# Tuning a minibinder against an alpha/beta hydrolase fold

The target is an alpha/beta hydrolase fold-3 domain-containing protein from Verrucomicrobiota.

Target sequence, possibly a single domain: MSAYDAESDDKTISAKPNALVLFNPAMNIATLFRQRKTGDGPMTLELAEAITPNNFVSKDTPPAILFFGTADKLKAGGDEYVKKATELGLRTEMWSAADMPHGFFNKEPWIQVTAKKMDEFLASLGYLGGEPTIKLPENAPSLKHEN

Starting minibinder: QSRRITVFILVNVDDTFSLLVSMTREGLSSNPLAAAAAAARDDDDDDDGARLLSLIADEFRRRLQ

Co-folded model of the target and the binder:
């Protein structure tokens, strides 16, 4: 916080990413904390709110792509994030997999399907060169672009 | 001026573990939080996001600017 720390700002600048790729992230931790009945662990509501990503969306938030199964209980938090980011004019995309649960991207064919969509997103931002090389399995399902 | 592109990848594996990785064209970053989260996951579990991250790292080595 001192002026001297500001002079070492190369680390601060390099710490901010150009894009976010979020695989079924927990965006509403405070809401989930309230639902789980408090008192069983070290988490407090104040701590839960302090680490809830949806509380920190700003105009400086980089472009983001989110992946969720529609059966994932965490998706509502992602929906809230996309709403907030869109109101701020940020580039934010939600892509969903019909009827898939939490963690769906860990299994074929969703490993390749989500990675390929991520590749397309980053390429659209000008961050990737050359041709895509990720190949989808035969008869791979599609993600739905929700926003 | 050309800046190194950095992408934050967050993989929420389950209630107790998330992987946060910073990637550049050189590979996984030395981000202490991402390194600590990855190191804390010691497992035989196929559902830990390792296959996804390996695929992404291979693609980024070739294509990330």
């Amino acid at each position: 916080m001192s002026a001297y720390d500001a002079e070492s700002d190369d680390k601060t600048i390099s710490a901010k990413p150009n894009a976010l790729v979020l695989f079924n992230p927990a965006m509403n931790i405070a809401t989930l904390f309230r639902q789980r009945k408090t008192g069983d662990g070290p988490m407090t509501l104040e701590l839960a709110e302090a680490i809830t990503p949806n509380n920190f969306v700003s105009k400086d938030t980089p472009p983001a792509i989110l992946f969720f199964g529609t059966a994932d209980k965490l998706k509502a938090g992602g929906d809230e994030y996309v709403k907030k980011a869109t109101e701020l004019g940020l580039r934010t995309e939600m892509w969903s997999a019909a009827d898939m649960p939490h963690g769906f991207f860990n299994k074929e064919p969703w490993i390749q399907v989500t990675a390929k969509k991520m590749d397309e997103f980053l390429a659209s931002l000008g961050y990737l060169g050359g041709e895509p090389t990720i190949k989808l399995p035969e008869n791979a399902p599609s993600l739905k672009h929700e926003n | 001026q050309s800046r190194r592109i950095t992408v934050f990848i967050l993989v929420n594996v389950d209630d107790t573990f998330s992987l946060l990785v910073s990637m550049t064209r050189e590979g996984l970053s030395s981000n202490p939080l991402a390194a600590a989260a990855a190191a804390a996951r010691d497992d035989d579990d196929d559902d830990d996001g390792a296959r996804l991250l390996s695929l992404i790292a291979d693609e980024f080595r070739r294509r990330l600017q």

Every structure here, and every gain, loss or tie, is computed rather than measured.

## Round 1

What happens when the binder takes the mutations L10->E, L52->R, F60->Y and R62->K? It is predicted to bind more weakly, so the starting design remains the incumbent.

The pose shifts. On the binder's first strand, E10 loses leucine's backbone pairing with the target's V21. On its helix, R52 gains a salt bridge to the target's E108 but abandons F23 and F105, while Y60 leaves L122 and K62 leaves T133. Trading nonpolar contact for charge may be the cost.

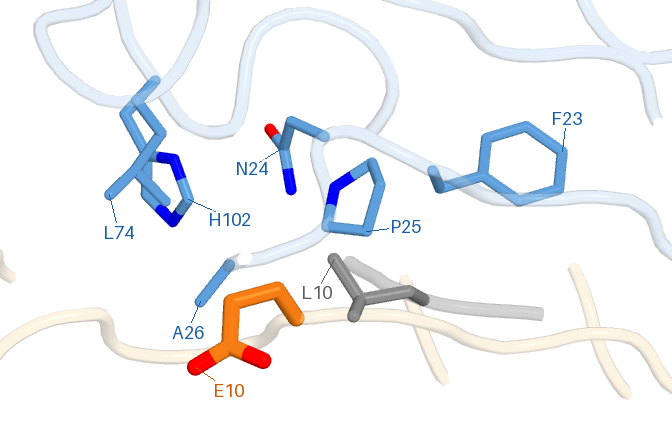
L10->E near the target's F23, P25 and H102, with the old binder overlaid on the new pose, the old side chain gray, the new orange and target residues blue. Dashes in these pictures mark polar contacts in a single prediction; only those that persist from model to model count as bonds in the text.

## Round 2

How do N31->R, D48->A and L55->F fare? The modelled interface improves, and this variant becomes the incumbent.

Helix residue 55 already touched the target's Q112 and A115; as phenylalanine it also reaches I111 and I134, suggesting that a broad ring suits this largely nonpolar patch. Loop residue A48 settles against the target's N106, which aspartate only grazed. Position 31 has no lasting contact either way. Arriving together, the mutations share the credit.

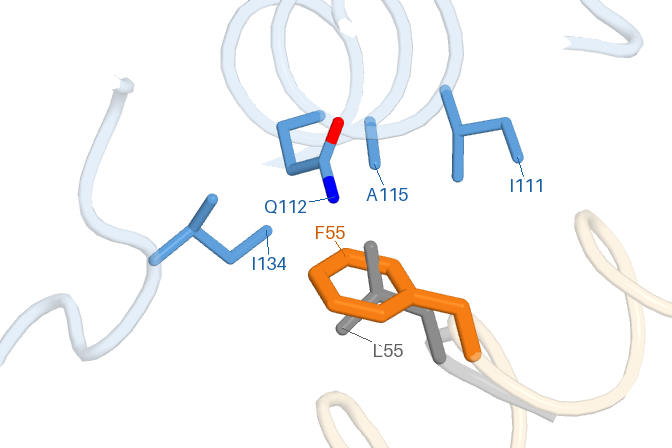
L55->F among the target's I111, Q112, A115 and I134.

## Round 3

Do I9->V and S22->R make a difference? Predicted binding is essentially unchanged, and the incumbent stays.

The shorter V9 keeps the target's F23 but no longer reaches M118. The binder's V11 picks up contact with F23, perhaps compensating. Position 22, on the second strand, engages the target as neither serine nor arginine.

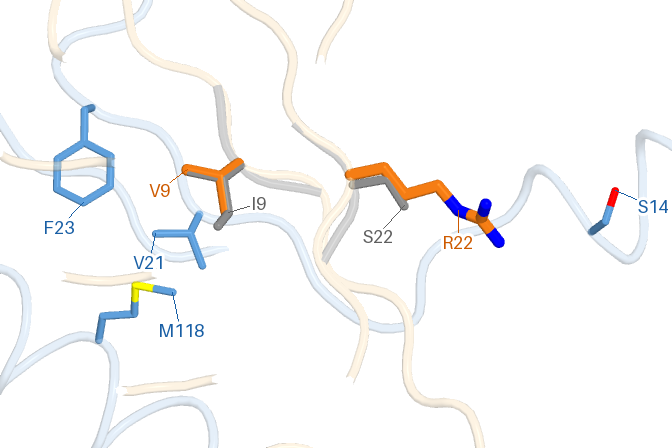
I9->V and S22->R, with the target's S14, V21, F23 and M118.

## Round 4

What about F55->Y, E59->H and F60->H, all in the helix? The modelled interface holds about level, so none is kept.

Y55 covers the same target residues as phenylalanine, and H59 preserves the hydrogen bond to the target's T133. H60 gives up the target's L122, L128 and I134 but hydrogen-bonds to the backbone of A115 and D119. These new bonds may offset the lost packing.

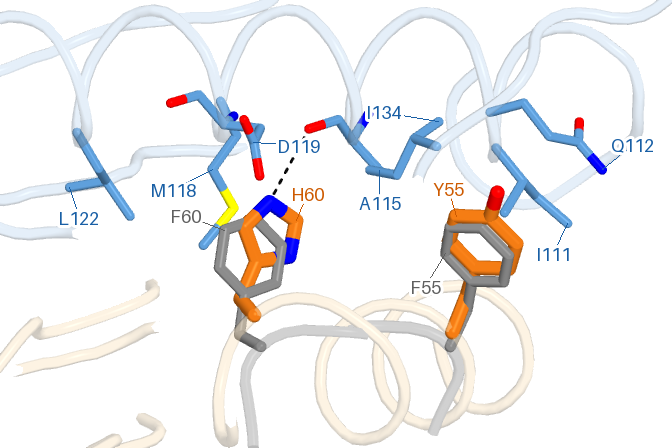
F60->H and F55->Y near the target's I111, A115, M118 and D119.

## Round 5

Where do F8->Y, D14->M, A40->D and F60->I take the design? The combination is computed to be unfavorable and is dropped.

Y8 retains its strand pairing and adds the target's I13 and L22. I60, however, holds only the target's M118, where phenylalanine also met D119, L122, L128 and I134. The binder's N12 also loses a hydrogen bond to the target's N24. Positions 14 and 40 have little or no contact. Thinner packing could explain the result, but no mutation is isolated.

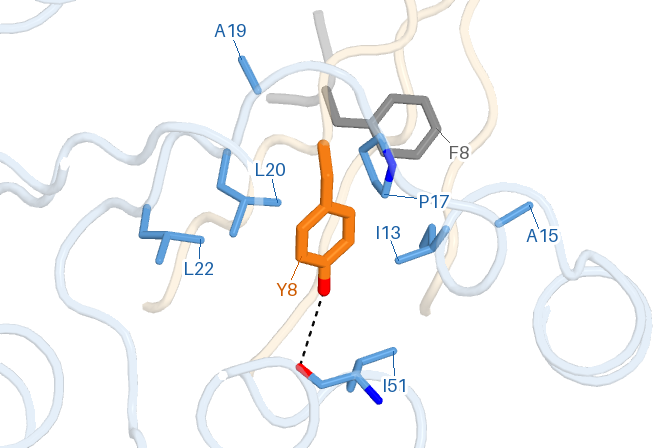
F8->Y beside the target's I13, P17, L20 and L22.

## Round 6

And if F8->Y comes with V11->L, A37->G and Q65->R? This set is predicted to strengthen binding, giving a new incumbent.

L11 spans the target's F23 and F105, where valine reached only F105; the longer nonpolar chain plausibly fits these rings better. Y8 keeps the target's P17 and L20 and adds L47. At the binder's tail, R65 adds a hydrogen bond to the backbone of the target's G126, while position 37 stays clear. Y8 has now appeared in both a loss and a gain, so its own worth is uncertain.

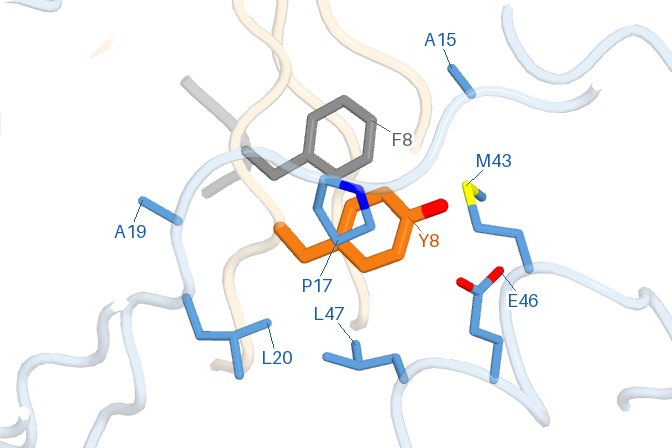
F8->Y with the target's A15, P17, L20 and L47.

## Round 7

What follows from pairing T16->G with F60->I? The design is predicted to bind more tightly, and both mutations enter the incumbent.

In this background F60 touched the target's M118 and I134; branched I60 keeps them and adds D119 and L128. The same mutation made less contact in round 5, so its fit seems to depend on the rest of the binder. Loop position 16 has no stable contact before or after, though glycine's flexibility could contribute indirectly.

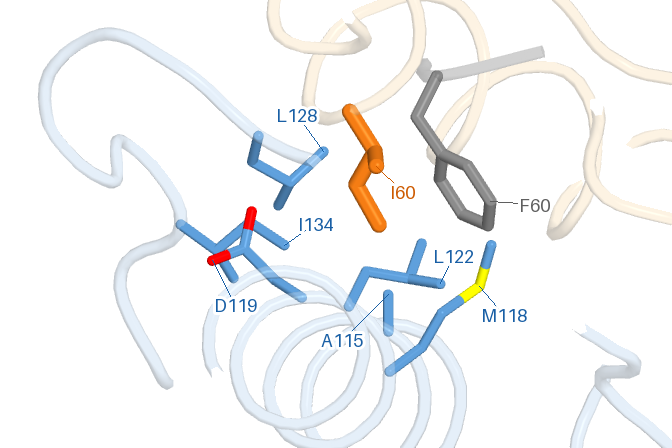
F60->I among the target's M118, D119, L128 and I134.

## Round 8

How does the binder respond to I9->W, N12->W, M23->L and E59->L? The modelled interface deteriorates sharply, and the set is discarded.

No reliable pose emerges, so only the old contacts can guide us. I9 lay against the target's F23 and M118, N12 hydrogen-bonded to N24 and H102, and E59 to T133; the binder's M23 merely brushed M118. Bulky tryptophans may simply not fit along the paired strand.

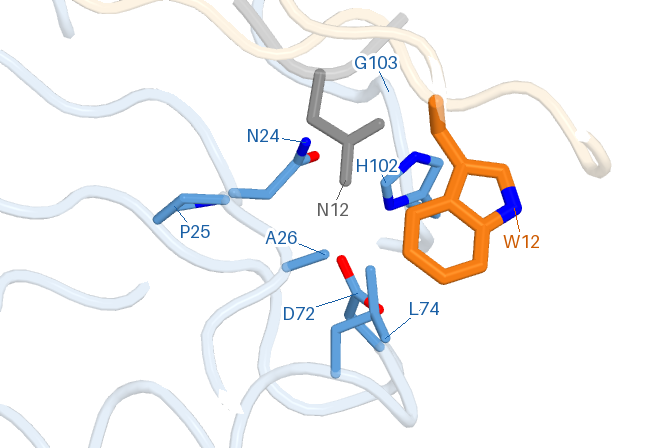
N12->W overlaid on the earlier pose, near the target's N24, P25 and H102.

## Round 9

What do R4->I, L33->V, A35->S and R63->F bring? They are predicted to weaken binding, and the incumbent stands.

At the helix end, R63 formed a salt bridge with the target's D119 and hydrogen bonds to the backbone of G129, G130 and E131. Phenylalanine has neither charge nor side-chain donors; it keeps only L128, and the pose moves. The other mutated residues hardly meet the target, making this lost network the likeliest cause.

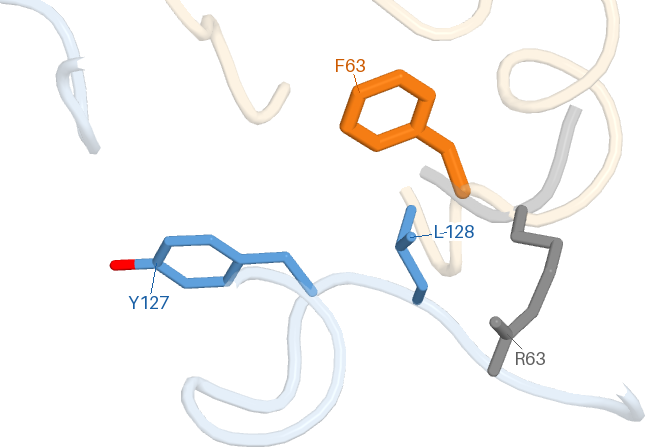
R63->F by the target's Y127 and L128, with the old binder overlaid on the new pose.

## Round 10

How does the trio N12->I, D47->L and L52->V compare? It is computed to be strongly unfavorable and is set aside.

The binder shifts, and I12 loses asparagine's backbone pairing with the target's F23 and its hydrogen bonds to N24 and H102. The smaller V52 keeps the target's F105 and I111 and adds N106, but misses F23. Position 47 loses only a glancing contact. The strand's end appears to need its polar anchor.

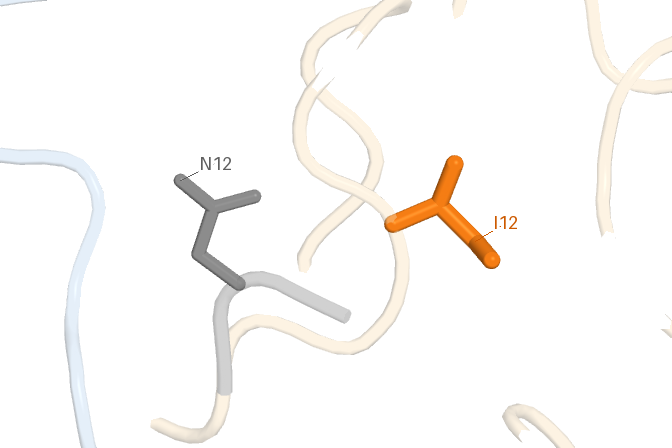
N12->I with the old binder overlaid on the new pose and no target residue near enough to draw.

## Round 11

What is the effect of L10->F, D47->I, L52->A and I56->V? Predicted binding is weaker, so the incumbent remains.

F10 preserves the strand pairing and adds the target's L22, while I47 makes no lasting contact. A52 loses the target's F23, though V56 now touches it. Elsewhere, the binder's E59 comes close to the target's like-charged D119, and I60 loses D119 and L128. Smaller side chains may seat the helix less well.

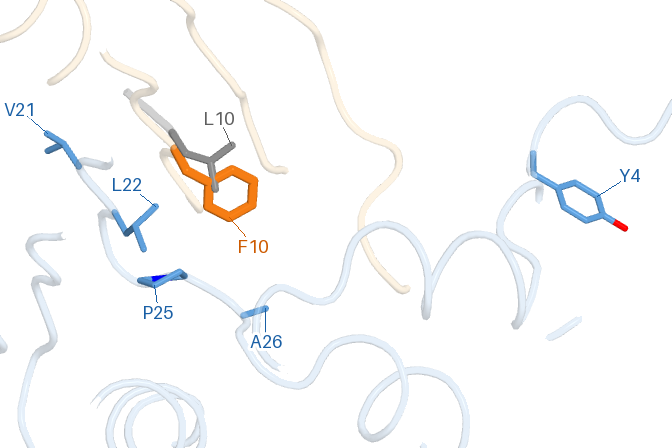
L10->F beside the target's V21, L22 and P25.

## Round 12

Now consider I9->V, D47->A, F55->Y and E59->I: which way does it go? The modelled interface deteriorates, and nothing carries forward.

Y55 gains a hydrogen bond to the target's Q112 but loses A115. I59 exchanges the T133 hydrogen bond for packing against the target's A115, M118 and D119, while V9 and I60 both lose M118. A47 is out of contact. Since V9 and Y55 each appeared in a tie, suspicion falls on the other mutations or the combination.

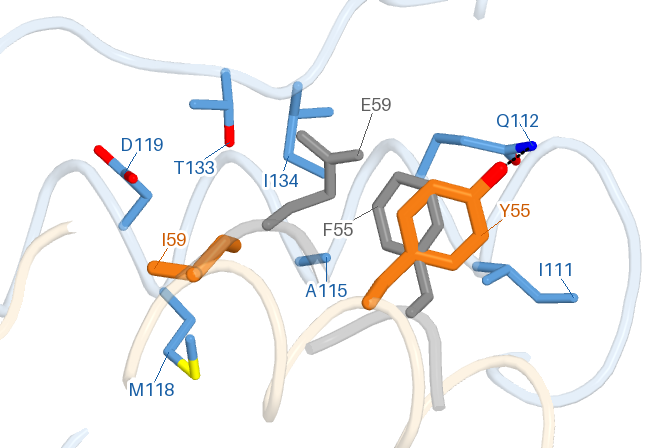
F55->Y and E59->I near the target's Q112, A115, M118 and I134.

## Round 13

What comes of T6->Y, A35->Y and D47->T? This variant is predicted to bind more weakly and is not retained.

T6 paired with the target's N18. Y6 instead pairs with A19 and V21, formerly the partners of the binder's Y8, so the strand seems to have slipped out of register. The binder's V7 loses the target's L122. Y35 makes only faint contacts, and T47 none that persist.

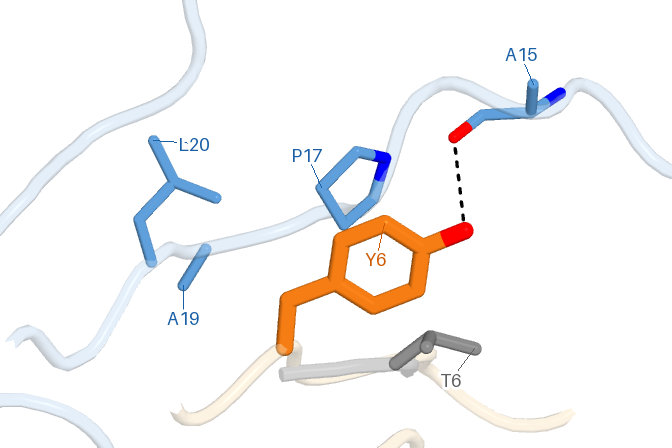
T6->Y near the target's P17, A19 and L20, with the old binder overlaid on the new pose.

## Round 14

What should we expect from I9->S, G37->S, R51->E and L64->F? Binding is predicted to weaken greatly, leaving the incumbent in place.

The variant cannot be placed with confidence. Serine removes the nonpolar bulk that met the target's F23 and M118, and E51 puts an acid where arginine paired with the target's E108. Either could be costly. L64 had rested on the target's L128, whereas G37 had no partner.

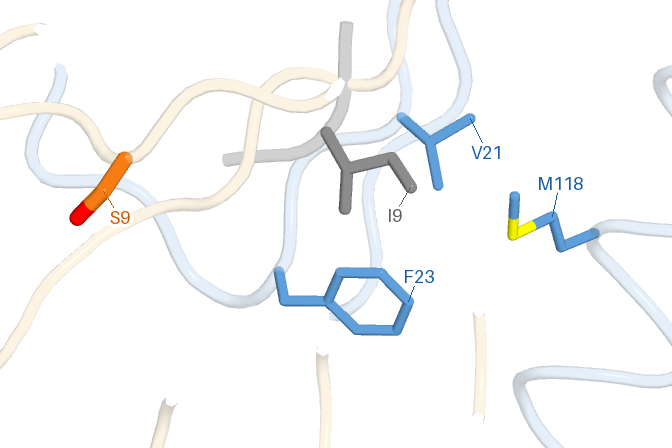
I9->S overlaid on the earlier pose, with the target's V21, F23 and M118.

## Round 15

How do V7->A, R51->E and L52->H turn out? They are computed to be highly unfavorable and are rejected.

In a shifted pose, A7 loses the target's L122. E51 loses both the E108 salt bridge and contact with I111, as charge repulsion would suggest. H52 still meets the target's F23 and F105 but not I111. Both variants containing E51 fare badly, though neither tests it alone.

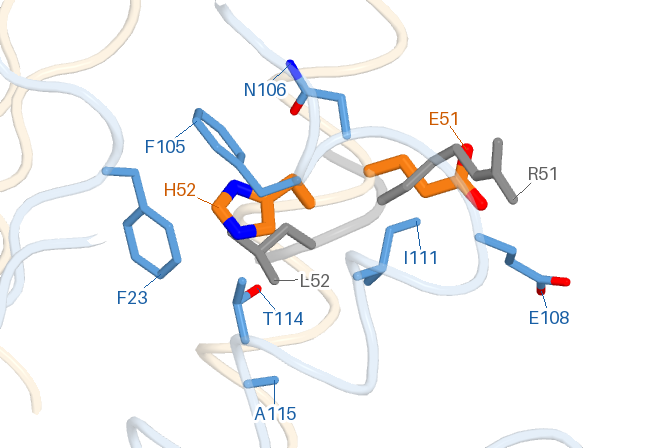
L52->H and R51->E near the target's F23, F105, E108 and I111.

## Round 16

What happens with V7->K, I60->R, R63->Y and R65->Q? Predicted binding is far weaker, and the incumbent is unchanged.

The binder adopts a different pose. K7 trades the target's L122 for Y127, R60 and Q65 have no lasting partners, and Y63 retains only L128. Placing charges at largely nonpolar sites while removing R63's polar network probably undoes the original fit.

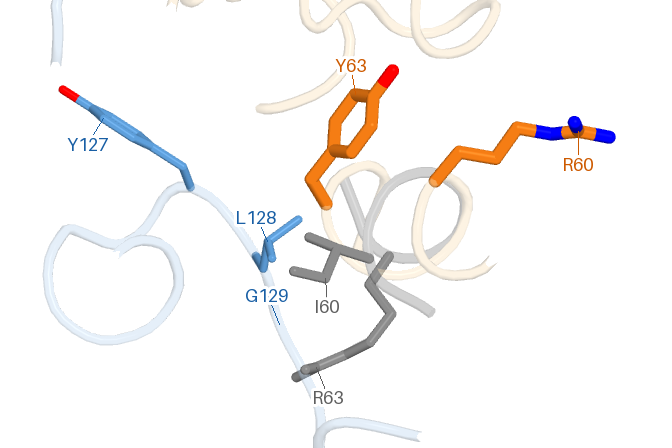
R63->Y and I60->R by the target's Y127, L128 and G129, with the old binder overlaid on the new pose.

## Round 17

Where do L10->I, G37->M, G49->H and F55->L leave us? The modelled interface deteriorates markedly, so these mutations are left behind.

The pose shifts and I10 loses backbone pairing with the target's V21 and F23; branching near the backbone may fit poorly here. L55 gives up the target's I111, reversing a contact gained in round 2. Positions 37 and 49 have little or no contact either way.

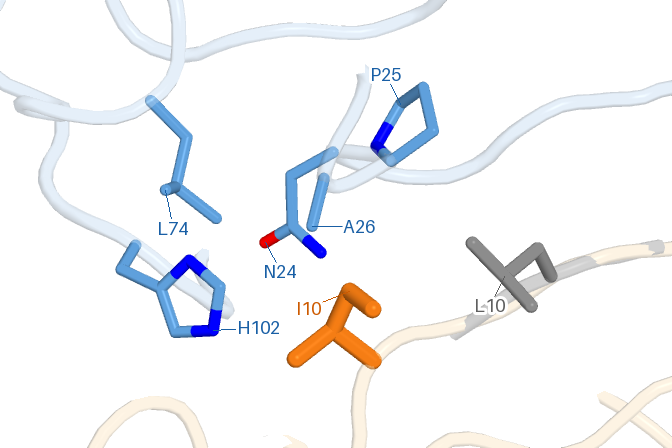
L10->I near the target's N24, P25 and H102, with the old binder overlaid on the new pose.

## What this target wants

The best design is the incumbent from round 7, which also carries the mutations of rounds 2 and 6. It has a confidently modelled interface and is predicted to bind far more tightly than the start.

Final sequence: QSRRITVYILLNVDDGFSLLVSMTREGLSSRPLAAAGAAARDDDDDDAGARLLSFIADEIRRRLR

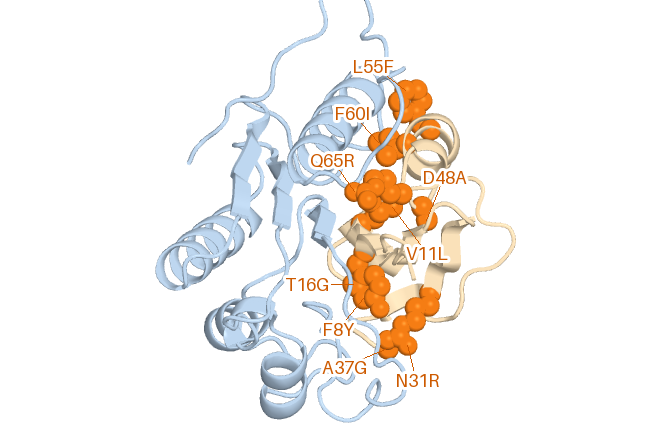
The whole final complex, with the target pale blue, the binder pale orange and side chains that differ from the start as orange spheres.

The predictions favor a binder strand, T6 to N12, paired with the target's backbone from N18 to F23. Along it they favor nonpolar V7, I9, L10 and L11, an aromatic residue at 8, and asparagine at 12 to hydrogen-bond with the target's N24 and H102.

On the binder's helix, they favor L52 against the target's F23 and F105, a ring at 55 over I111 and I134, and nonpolar I56 and I60 against M118. Polar partners complete the fit: the binder's R51 with the target's E108, E59 with T133, R63 with D119 and the adjoining loop, and R65 with the G126 backbone.

Because mutations came in groups, the warnings are inferences. The predictions argue against much bulkier residues at binder positions 6, 9 and 12, charges at 7, 10, 52 and 60, shrinking L52, and replacing the arginines at 51 and 63.